Nanobody substitutions against ribosome-binding factor A

The target is ribosome-binding factor A from Candidatus Falkowbacteria. All structures and binding effects here come from prediction, not laboratory measurement.

Target sequence: MSLRTEQFSKLLKRELGEYFLKEIEFPNGCFATITRINVAPDLKYGEVWLSILPEKFVPVALKTISKRIHGFEKKFFKKSSSKFIPKLIFKLDTGESEAEEVERLIAQIQDESNSIK

Starting nanobody: QVQLVESGGGLVQTGDSLRLSCAASGRTSIIYEMGWFRQAPGKERELVAAIDFDGDSTYYADFAKGRFTISRDNAKNMLYLRMSSLKPEDTAVYYCAAAFSTGPPGLLQLWDYWGQGTQVTVSS

Numbering runs sequentially along each chain, without an antibody scheme. The binder starts out spanning a target helix and neighbouring strands. Its CDR1 and CDR2 loops cover the helix from E55 to K63, with binder R27 pairing with target E55, and binder D52, D54 and D56 with target K63. CDR3 bonds backbone to backbone with target strand residues F90 and L92, and reaches target Y45, I89 and K91.

Each round makes substitutions in the running best binder and is compared with it.

Round 1. Problem: Binder Y32 rests against target P59, L62 and K63, while P104 grazes target Y45, L88 and I89. How would you rate Y32D+P104D for binding? Solution: Very harmful, by prediction, so it is dropped. No reliable complex emerges. Aspartate may suit these largely nonpolar surroundings poorly, but either substitution could be responsible.

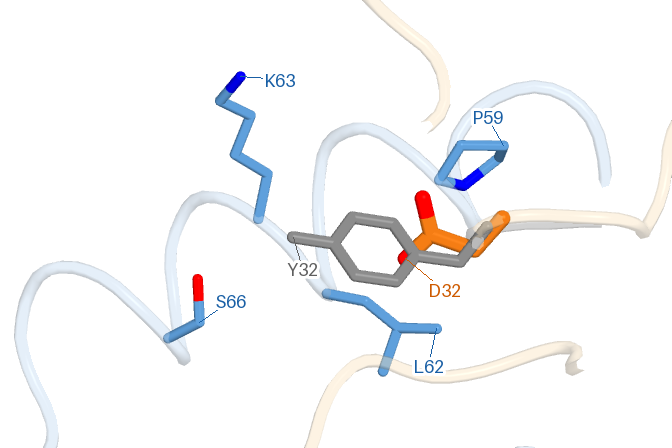
Y32D overlaid on the earlier pose near target P59, L62 and K63, with the old side chain gray, the new orange and target residues blue. Only one of the repeated predictions is pictured each time, with dashes for its possible hydrogen bonds; the text counts only contacts that most of the models share.

Round 2. Problem: Binder S29 brushes target P59. F100 contacts target L92 and T94, T102 contacts target L62, S66 and F90, and both make backbone bonds to the strand. Does S29G+F100Q+T102D cost any binding? Solution: Yes, a large loss is predicted, and it is discarded. The binder's placement becomes uncertain, perhaps because polar and charged groups face hydrophobic target residues.

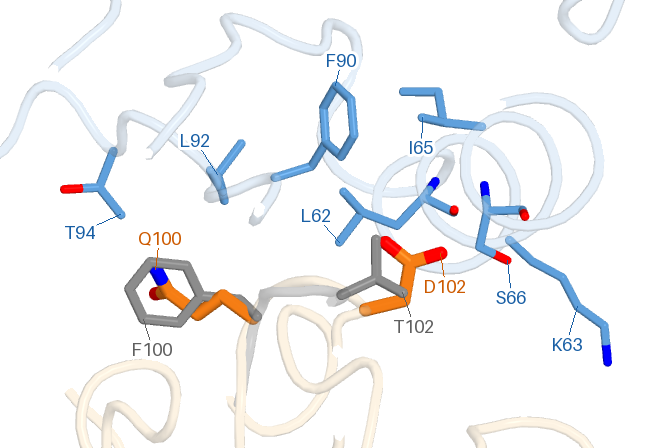
T102D and F100Q overlaid on the earlier pose near target L62, F90 and L92.

Round 3. Problem: Binder F53 lies against target P59, V60 and K63. How would you describe the impact of F53W? Solution: Positive, by prediction, and it becomes the running best. W53 keeps P59 and V60 but leaves K63; its broader ring probably covers that nonpolar patch better. CDR3 contacts also shift, with binder Q109 meeting target Y45 and L110 meeting target I89.

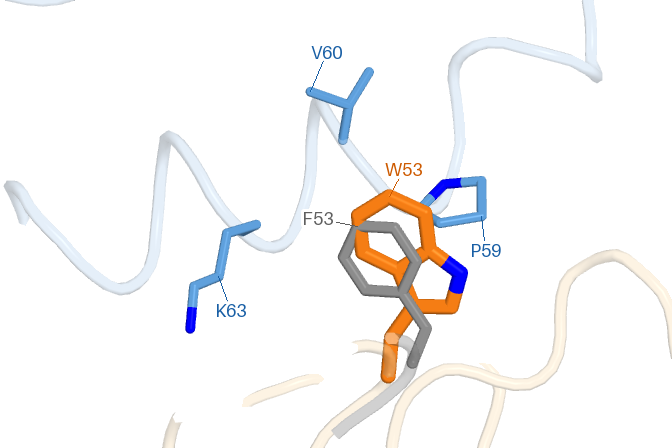
F53W beside target P59, V60 and K63.

Round 4. Problem: Binder T102 touches target L62, S66 and F90, and Y113 skims target E96. Rate T102L+Y113R. Solution: Neutral in the prediction, so the running best stands. L102 trades target L62 for I65, and R113 forms a salt bridge with E96. Packing lost at binder P104, Q109 and L110 may offset any gain.

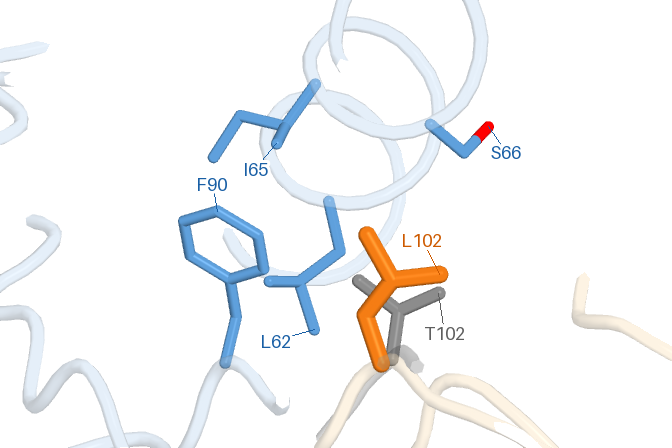
T102L among target L62, I65, S66 and F90.

Round 5. Problem: Binder P104 now leans on target K87, and L110 on target I89. Is there a binding cost to P104S+L110I? Solution: Yes, a heavy predicted one, and the pair is dropped. I110 still reaches I89, but S104 has no lasting contact. Proline's rigidity may help shape CDR3, though neither substitution is tested alone.

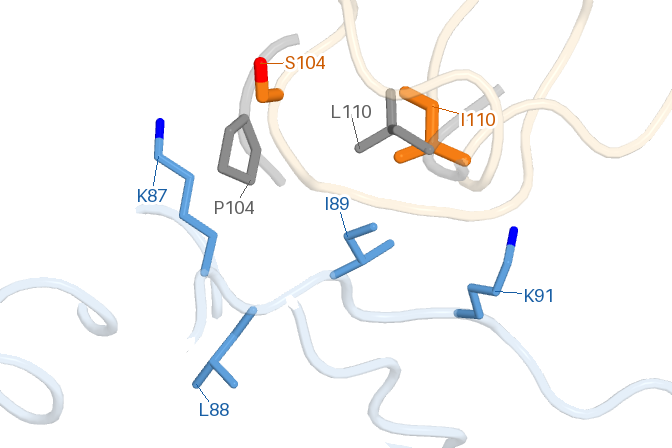
L110I and P104S near target K87 and I89.

Round 6. Problem: Binder D56 pairs with target K63, L107 touches target K87 and I89, and L110 also touches I89. What is the impact of D56E+L107F+L110W? Solution: Negligible, as modelled, and it is not kept. E56 adds a salt bridge to target K67, and W110 spreads over target Y45, E47 and I89. However, F107 only grazes Y45, and binder T102 and P104 lose packing, so the changes plausibly cancel.

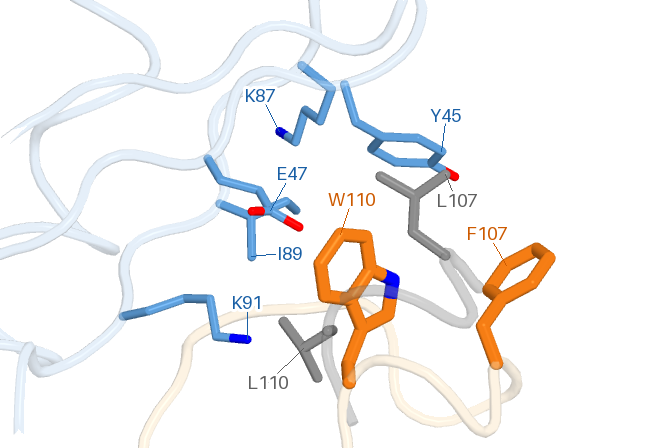
L110W and L107F near target Y45, E47 and I89.

Round 7. Problem: Binder S101 sits against target K91. Q109 touches target Y45 and makes a backbone hydrogen bond to K91. How does S101A+Q109N rate? Solution: Beneficial, by prediction, and both are carried forward. Those contacts persist, and N109 adds a hydrogen bond to Y45. The shorter amide may be better placed, though A101 could share the credit.

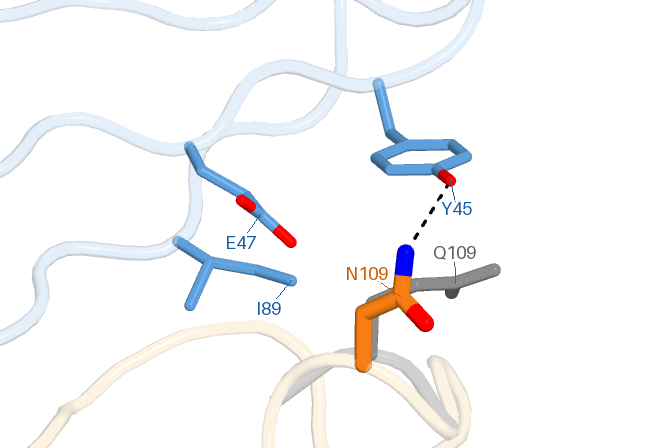
Q109N near target Y45, E47 and I89.

Round 8. Problem: Binder D112 forms a salt bridge with target K91. Does D112I cost anything? Solution: Yes, predicted binding falls sharply, so D112 stays. I112 makes no sustained contact, and binder L110 loses target I89. The charge pair probably anchors this end of CDR3, which a nonpolar side chain cannot do.

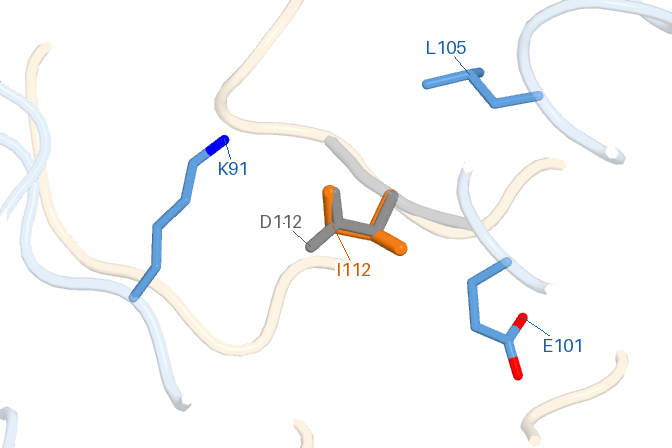
D112I near target K91, with the old binder overlaid on the new pose.

Round 9. Problem: Binder N109 hydrogen-bonds to target Y45 and K91, and L110 contacts target I89. How would you describe the effect of N109H+L110V? Solution: Negative, by prediction, and it is set aside. Both new residues keep the same partners, so the contacts do not explain the decline.

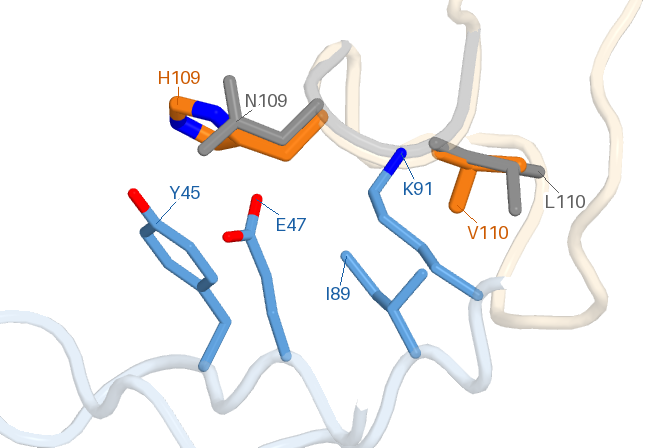
N109H and L110V near target Y45, I89 and K91.

Round 10. Problem: Binder S29 brushes target P59, D54 pairs with target K63, and G103 lightly meets target L88 and I89. Rate S29G+D54L+G103I. Solution: Strongly harmful in the prediction, and it is discarded. No dependable placement is found. Isoleucine may crowd the strand where glycine fits, but the other substitutions could contribute.

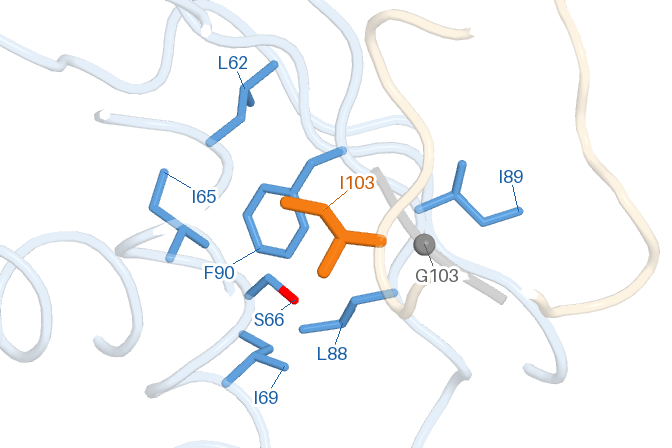
G103I near target L88, I89 and F90.

Round 11. Problem: Binder W53 covers target P59 and V60, while F100 touches target L92 and bonds to its backbone. Does W53L+F100R cost binding? Solution: Yes, a loss is predicted, and it is not kept. R100 retains L92 and hydrogen-bonds to target T94, but L53 misses V60. Reduced coverage of the helix is a plausible cause, consistent with round 3.

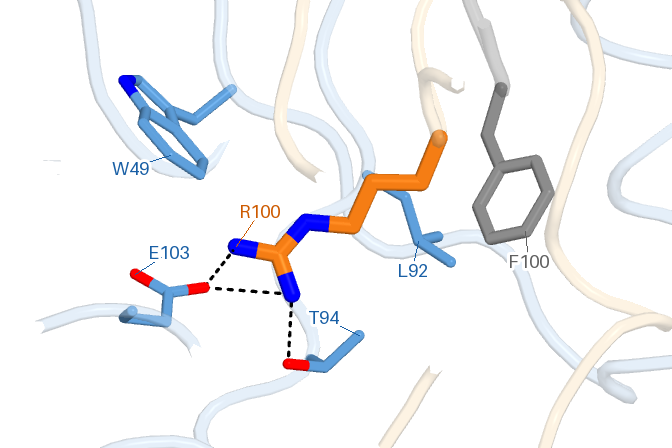
F100R near target L92 and T94.

Round 12. Problem: Binder Y32 spans target P59, L62 and K63, D52 now only grazes K63, and T102 meets target L62, S66 and F90. What impact does Y32N+D52E+T102V have? Solution: A strongly negative predicted one, so it is dropped. E52 pairs with K63 and V102 keeps its neighbours, but N32 retains only L62, and binder W53 and D56 lose their helix contacts. The Y32 ring may support that whole region.

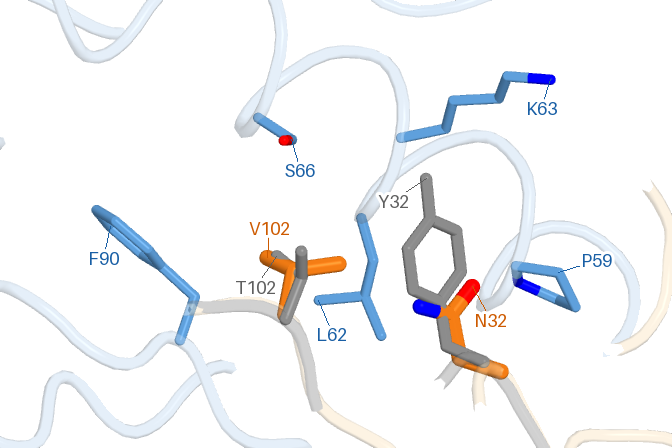
T102V and Y32N near target P59, L62, K63 and F90.

Round 13. Problem: Binder D54 lies against target K63 and forms a salt bridge with it. How would you rate D54S? Solution: Neutral, as computed, so D54 remains. S54 hydrogen-bonds to K63 instead. A polar partner seems sufficient here, perhaps because binder D56 still supplies negative charge.

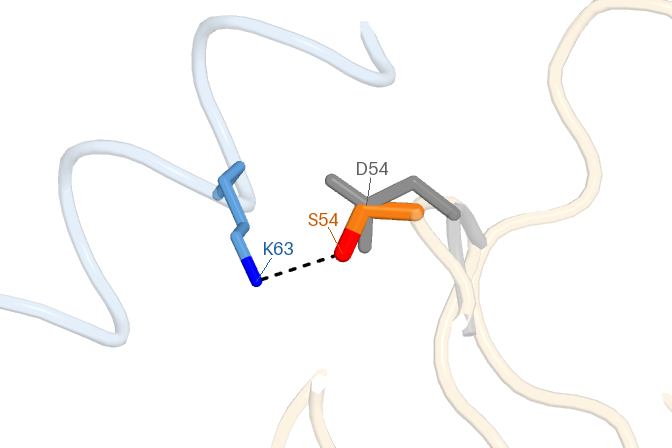
D54S beside target K63.

Round 14. Problem: Binder I30 touches target E55 and V58, N109 bonds to target Y45 and K91, and D112 pairs with K91. Is binding lost with I30K+N109L+D112F? Solution: Yes, severely in the prediction, and it is discarded. The complex cannot be modelled with confidence. Given round 8, removing the D112 charge may be enough to explain this.

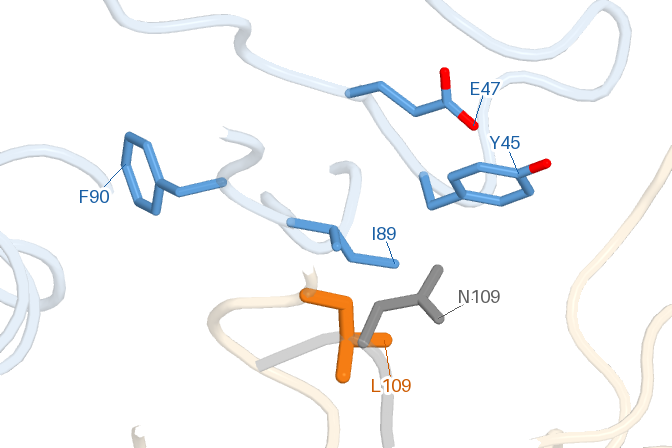
N109L near target Y45, E47 and I89.

Round 15. Problem: Binder I30 meets target E55 and V58, W53 covers target P59 and V60, and A101 touches target K91. Describe the impact of I30S+W53F+A101S. Solution: Negative, by prediction, and the running best stands. S30 hydrogen-bonds to E55, F53 regains target K63, and S101 keeps K91. Smaller side chains at 30 and 53 probably bury less nonpolar surface.

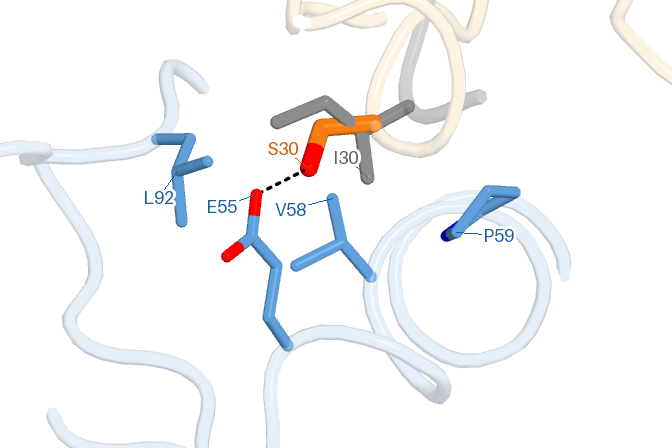
I30S near target E55, V58 and L92.

Round 16. Problem: Binder I30 contacts target E55 and V58, T102 meets target L62, S66 and F90, and G106 has no regular partner. Rate I30L+T102Y+G106E. Solution: Beneficial, as modelled, and all are carried forward. L30 also reaches target L92, Y102 extends to target I69 and packs against F90 while keeping its backbone bond, and E106 pairs with target K87. Fuller packing and the new salt bridge may both help, but their shares are unknown.

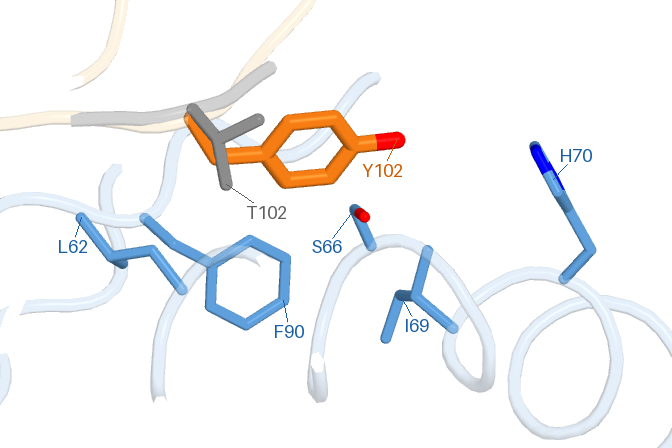
T102Y among target L62, S66, I69 and F90.

Round 17. Problem: Binder L30 touches target E55, V58 and L92, and F100 rests on L92 and bonds to its backbone. Does L30S+F100N cost binding? Solution: Yes, a large predicted loss, so it is dropped. Neither new residue holds a contact, and binder R27 loses its salt bridge to E55. Small polar side chains probably leave the hydrophobic patch around L92 uncovered.

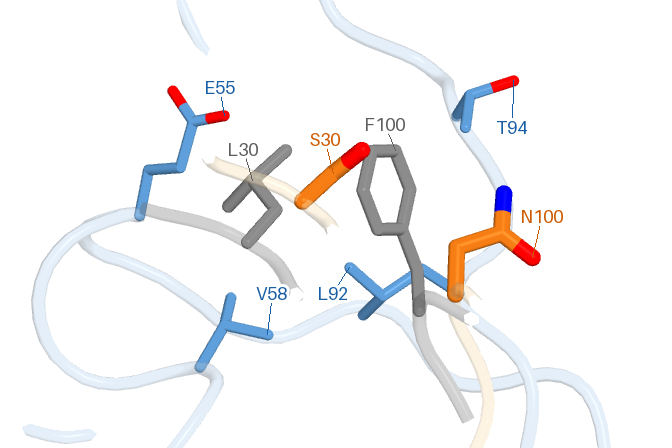
F100N and L30S near target E55, V58 and L92.

The overall best is the round 16 design, carrying I30L+F53W+S101A+T102Y+G106E+Q109N. It is predicted to bind far better than the start, with a confidently modelled interface.

Final nanobody: QVQLVESGGGLVQTGDSLRLSCAASGRTSLIYEMGWFRQAPGKERELVAAIDWDGDSTYYADFAKGRFTISRDNAKNMLYLRMSSLKPEDTAVYYCAAAFAYGPPELLNLWDYWGQGTQVTVSS

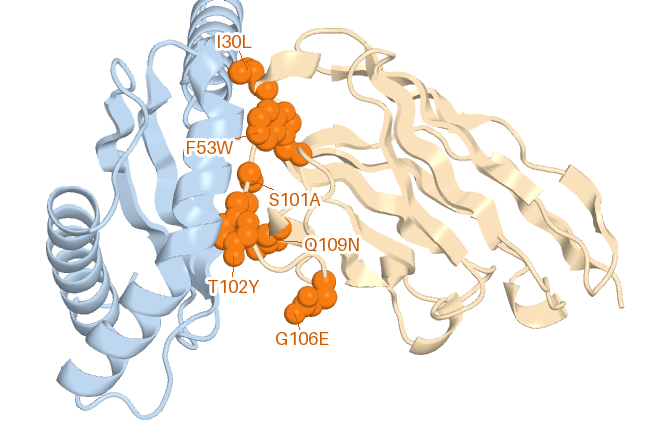
The final complex, with the target pale blue, the binder pale orange and side chains that differ from the start as orange spheres.

Against this target, the predictions favor broad nonpolar coverage: binder L30 and F100 around target L92, Y32 and W53 over the helix from P59 to K63, and Y102 between target L62, I69 and F90. They also favor preserving the backbone bonds from binder 100 and 102 to the target strand, with N109 facing target Y45.

Target lysines suit acidic partners: binder D112 for K91, E106 for K87, and the CDR2 aspartates for K63, although serine serves at 54. The clearest single-substitution evidence supports tryptophan at 53 and aspartate at 112; other preferences rest on combined changes.

The predictions argue against removing the charge at binder 112, placing small polar residues at 30, 32 or 100, and replacing G103 or P104. New contacts bring little predicted benefit when existing packing is lost in exchange.